Substitutions in a minibinder against a bacterial PqqD family protein

A phenylalanine on a helix of the target, a bacterial PqqD family protein, marks the site covered by this 71-residue minibinder. Valines and threonines extend it into a largely nonpolar patch with charged edges.

Target sequence: MTVMAQVEGLDINEVQDGYVVYQPSQDRVHYLNTTAAVIFEYCDGLQSADEIIAQVASAFDVPAERQGEIRQCLDNLVREGLVAPKA

Starting binder: MTPAEKFLARRFRIHFNFHRGLGDSEEEAIRAAYRIERRPSGVIKKLFIKVVEEMGYKGVEEIIKDEPDNN

All structures here are modeled, so every effect on binding is a prediction, not a measurement.

Initially, binder I14, H15, F18 and I36 surround target F60, while binder D24 and R35 form salt bridges with target R66 and D61, respectively. Each mutant is built on the running best binder, and its substitutions carry forward only where stated.

1. H to Y at position 15, N to S at 17, F to S at 18 and L to N at 22 give a large predicted loss. Binder F18 had lain against target T35, V38, V56 and F60, and binder L22 against target V62, R66 and E69. The mutant cannot be placed reliably, plausibly because small polar groups replace this nonpolar cover.

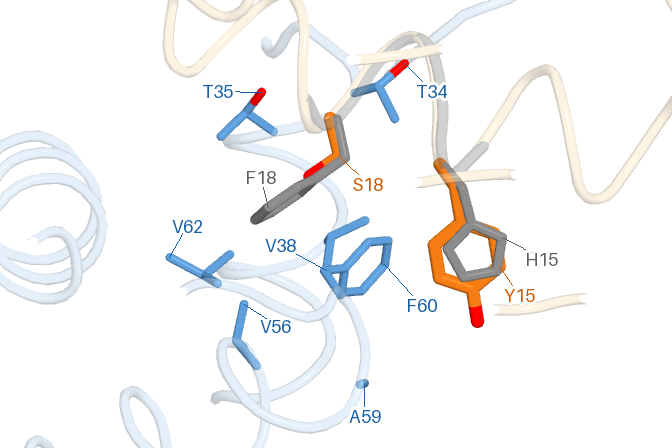
F to S at 18 and H to Y at 15 are overlaid on the earlier pose, with old side chains gray, new ones orange and target residues, including V38 and F60, blue. Each close-up shows one of several predicted models, with close polar atoms joined by dashes; the text follows the consensus of the predictions, so the two can differ.

2. With I to Q at position 14 and F to R at 18, predicted affinity falls steeply. Both original side chains touch target F60, and no dependable pose remains without them. Burying arginine's charge among the target's valines is probably costly, though the glutamine may contribute.

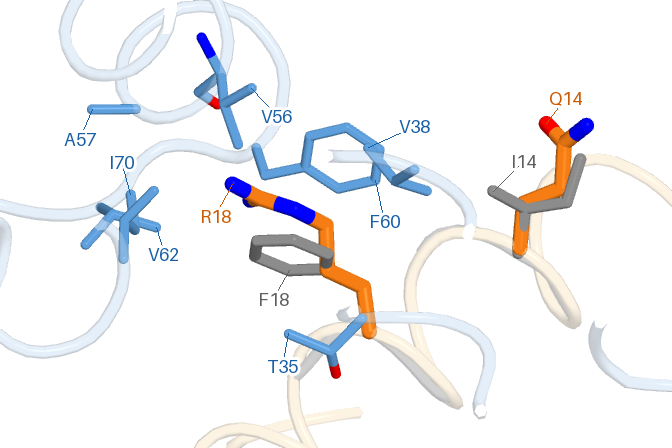
F to R at 18 and I to Q at 14 appear on the earlier pose near target V56 and F60.

3. The mutant with L to V at position 22 and D to L at 24 is predicted to bind far worse. Its placement is uncertain, but valine has less reach toward target V62 and E69, and leucine cannot keep the salt bridge to target R66.

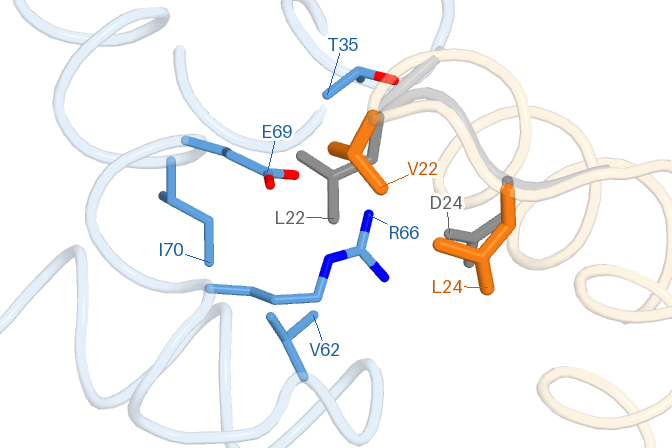
L to V at 22 and D to L at 24 are superimposed on the earlier pose beside target V62 and R66.

4. Computed binding goes down sharply with R to Y at position 13, F to W at 18, H to R at 19 and G to I at 21. Binder H19 had hydrogen-bonded to the backbone of target F60, and binder G21 had grazed target N33 and T35. No convincing pose emerges, perhaps because bulk at 18 and 21 crowds the interface.

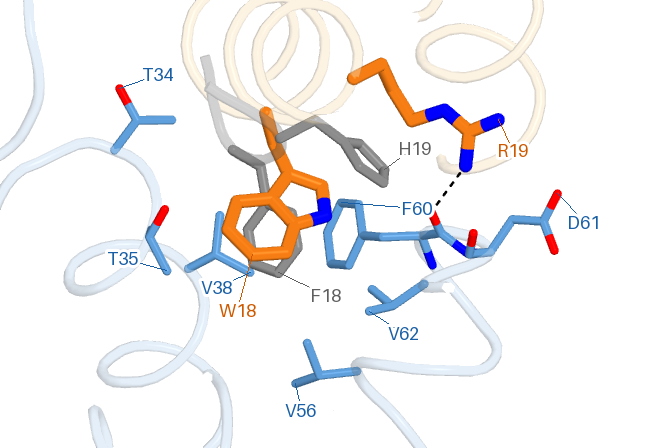
F to W at 18 and H to R at 19 are shown with target T35, F60 and D61.

5. M to N at position 1 and H to Y at 15 give a predicted gain, and both enter the running best. Position 1 makes no lasting target contact, while binder Y15 rests on target F60 as the histidine did. The larger ring may pack better, but neither substitution is tested alone.

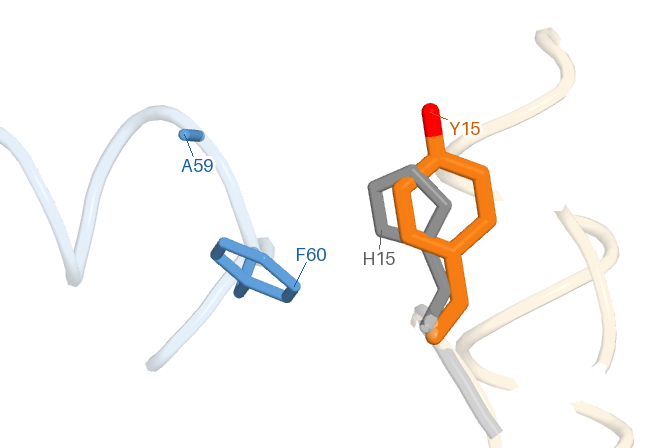
H to Y at 15 is shown beside target A59 and F60.

6. R to N at position 13, I to N at 14, F to G at 18 and L to Y at 22 make a much poorer predicted binder. Its pose is unresolved. Glycine removes the ring that covered target V38, V56 and F60, and may also destabilize the binder's first helix.

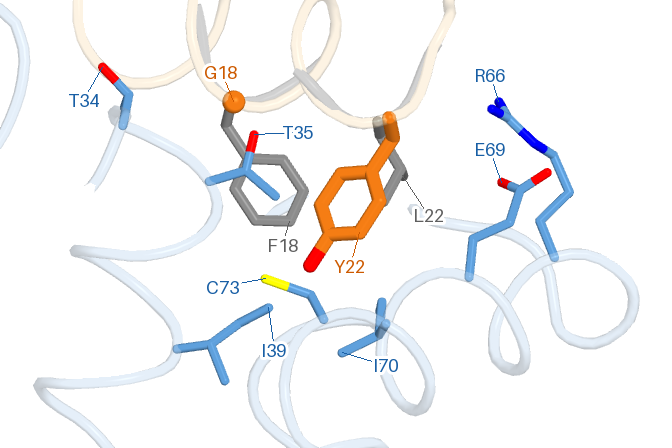
F to G at 18 and L to Y at 22 are overlaid on the earlier pose near target T35 and E69.

7. L to T at position 22 alone brings a large predicted loss. The leucine had nestled against target V62 and E69, whereas the mutant has no reliable pose. Threonine is shorter, more polar and less suited to helices, any of which could matter.

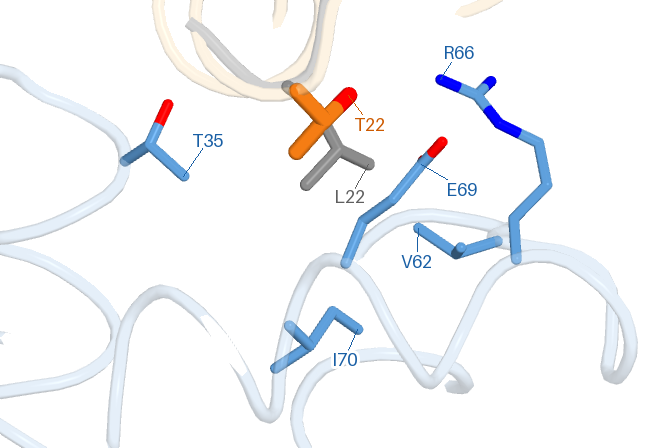
L to T at 22 appears on the earlier pose with target V62, R66 and E69.

8. With F to V at position 18 and I to T at 36, predicted affinity falls. Binder V18 still touches target V38 and F60 but misses V56, and binder T36 loses target F60. The salt bridge from binder R35 also disappears. New contacts, including a bridge from binder R10 to target E14, apparently cannot offset the reduced packing.

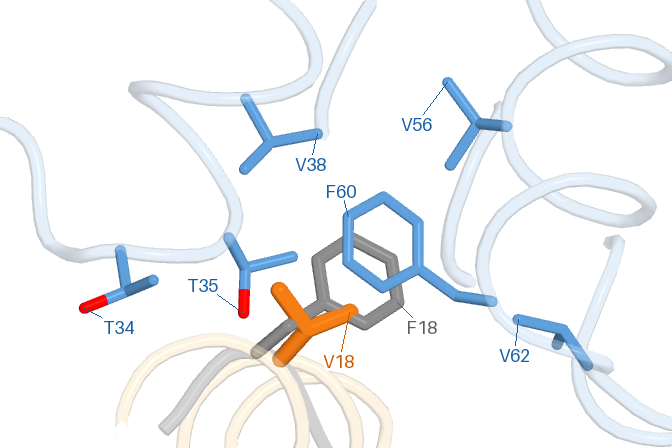
F to V at 18 is shown among target V38, V56 and F60.

9. F to Y at position 18 sends computed binding far down. Only a hydroxyl is added, yet no trustworthy pose survives. The pocket lined by target V38, V56 and F60 probably lacks room or a hydrogen-bond partner for it.

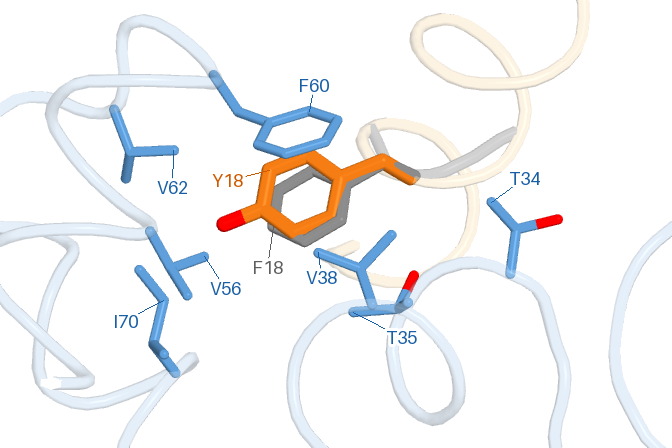
F to Y at 18 is superimposed on the earlier pose amid target V38, V56 and F60.

10. The mutant with R to Y at position 35 is predicted to bind worse. The arginine's salt bridge with target D61 is lost and tyrosine finds no steady contact, suggesting that this edge favors a positive charge.

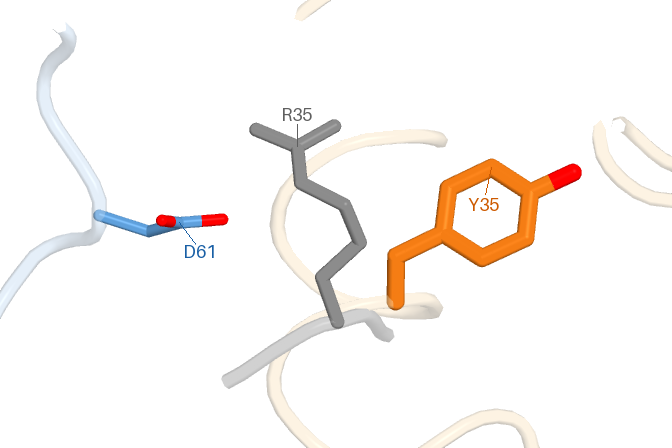
R to Y at 35 is shown with target D61.

11. A predicted loss follows I to Y at position 14, Y to F at 34, M to Q at 55 and I to V at 64. Binder Y14 keeps target F60 and adds target V38, while the other positions stay off the interface. The contacts do not explain the loss.

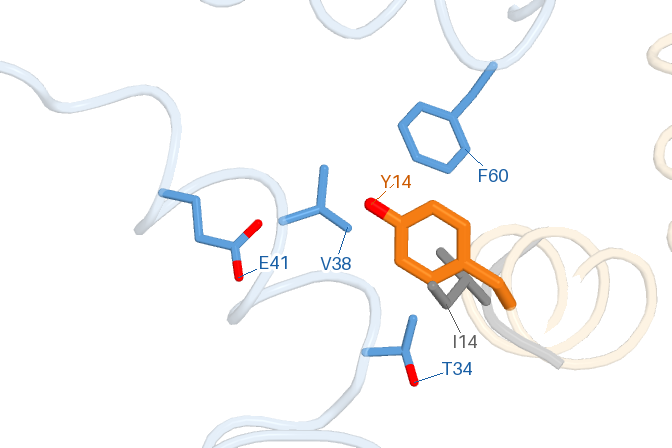
I to Y at 14 appears near target V38, E41 and F60.

12. With E to K at position 53, predicted affinity rises, and the lysine joins the running best. Neither side chain, on the binder's third helix, steadily touches the target. Any effect is presumably indirect, perhaps through overall charge or the fold.

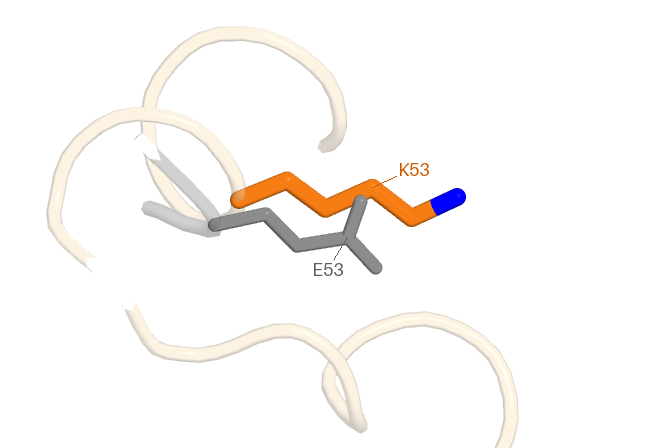
E to K at 53 is shown with no target residue close enough to draw.

13. R to K at position 10, I to K at 14, Y to Q at 15 and I to A at 36 yield a poorer predicted binder. Binder K14 and Q15 still meet target F60, and Q15 hydrogen-bonds to the backbone of target A59. However, binder A36 falls short of the target, and binder N17 loses its hydrogen bond to target D17. Thinner nonpolar cover around F60 may be responsible.

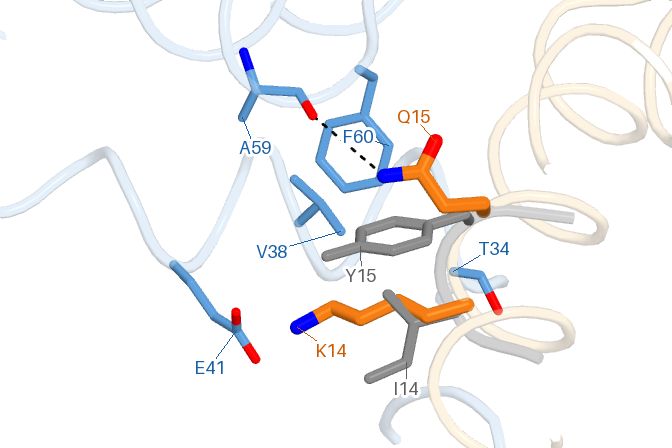
I to K at 14 and Y to Q at 15 appear beside target A59 and F60.

14. I to F at position 36 causes a large predicted loss. Isoleucine had packed against target F60, whereas phenylalanine only brushes target A59 and D61. The rigid ring seems to fit poorly despite being hydrophobic.

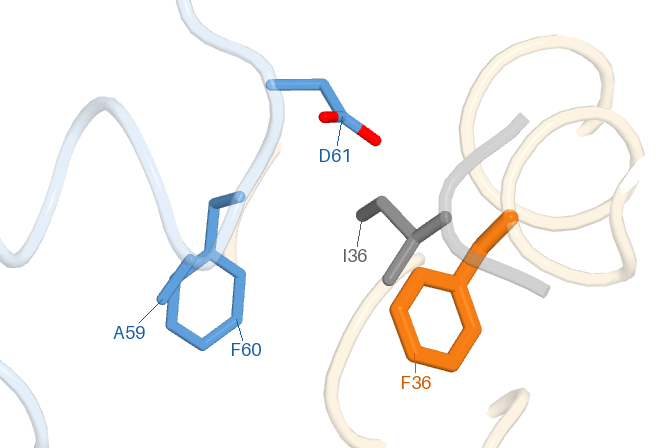
I to F at 36 is shown with target A59, F60 and D61.

15. Computed binding goes up with T to S at position 2, A to L at 4, P to K at 40 and S to F at 41, and all pass into the running best. Of these, only K40 engages the target, lying against A59 and hydrogen-bonding to the backbones of S58 and A59. Binder R39 also replaces R35 as the partner of target D61. These contacts, or removing proline from the second helix, could explain the gain, although no substitution is isolated.

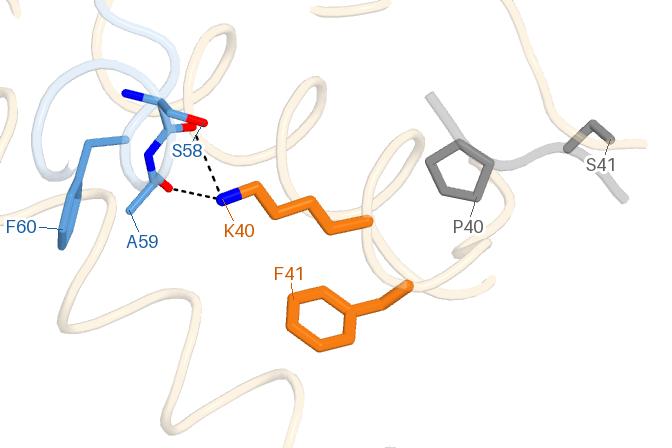
P to K at 40 and S to F at 41 appear near target S58 and A59, with the old binder overlaid on the new pose.

16. With F to W at position 18, predicted affinity falls sharply. Tryptophan keeps the phenylalanine's contacts and also reaches target I39, V62 and I70. Yet binder L22 loses target E69, and binder K40 loses its hydrogen bond to target A59. The larger ring may wedge neighboring parts of the interface apart.

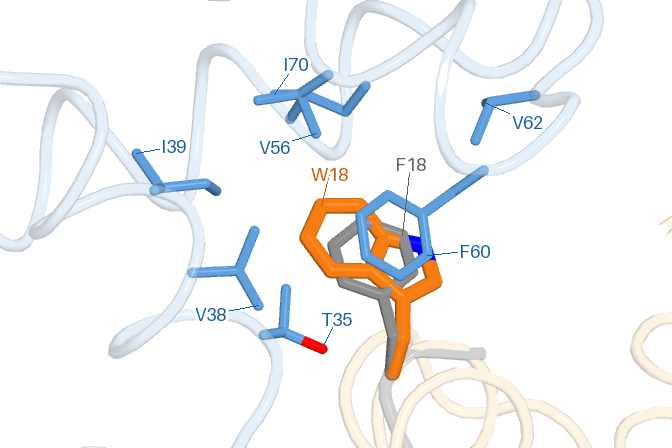
F to W at 18 is shown among target I39, V56, F60 and I70.

17. The mutant with R to K at position 13 and I to V at 36 is predicted to bind worse. Binder K13 retains the salt bridge to target D17 but not the packing on target Q16, and binder V36 retains target F60 but not D61. Either shortening could account for the loss.

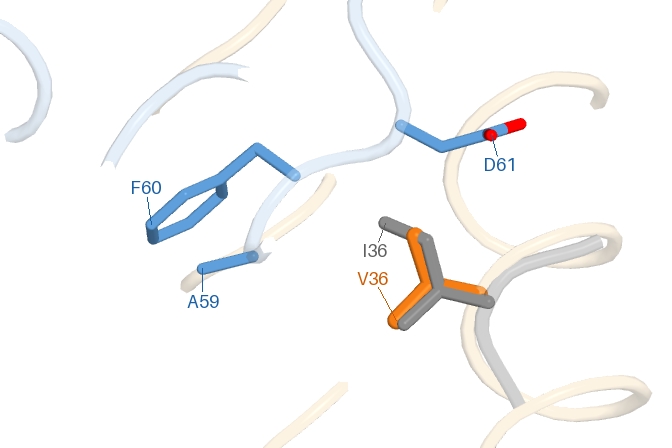
I to V at 36 appears beside target A59, F60 and D61.

The best design overall is mutant 15, which inherits the substitutions of mutants 5 and 12 and is predicted to bind far better than the start, with a confidently modeled interface.

Final binder: NSPLEKFLARRFRIYFNFHRGLGDSEEEAIRAAYRIERRKFGVIKKLFIKVVKEMGYKGVEEIIKDEPDNN

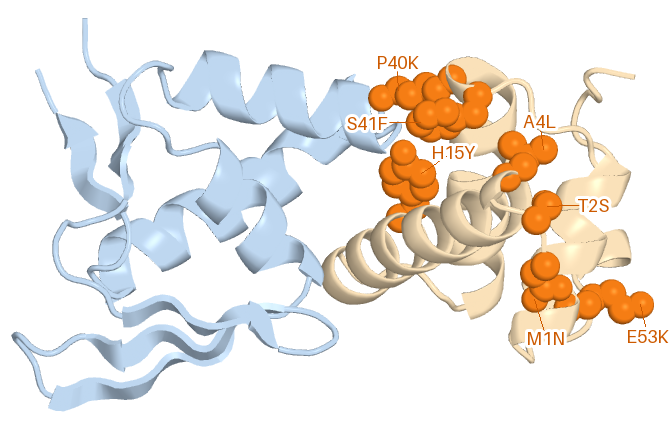
The final complex is shown with the target pale blue, the binder pale orange and side chains that differ from the start as orange spheres.

The predictions favor a binder that encloses target F60 in closely fitted, largely nonpolar side chains: phenylalanine at 18, isoleucine at 14 and 36, and probably tyrosine at 15, with leucine at 22 against target V62 and E69. At the rim they favor complementary charges, with binder R13 facing target D17, binder D24 facing target R66, and a binder arginine at 35 or 39 facing target D61. Binder N17, H19 and K40 add hydrogen bonds. The clearest things to avoid are tyrosine or tryptophan at 18, threonine at 22, phenylalanine at 36 and leaving target D61 unpaired. Smaller side chains at 18 and 36 also accompany predicted losses, though they are tried only alongside other substitutions.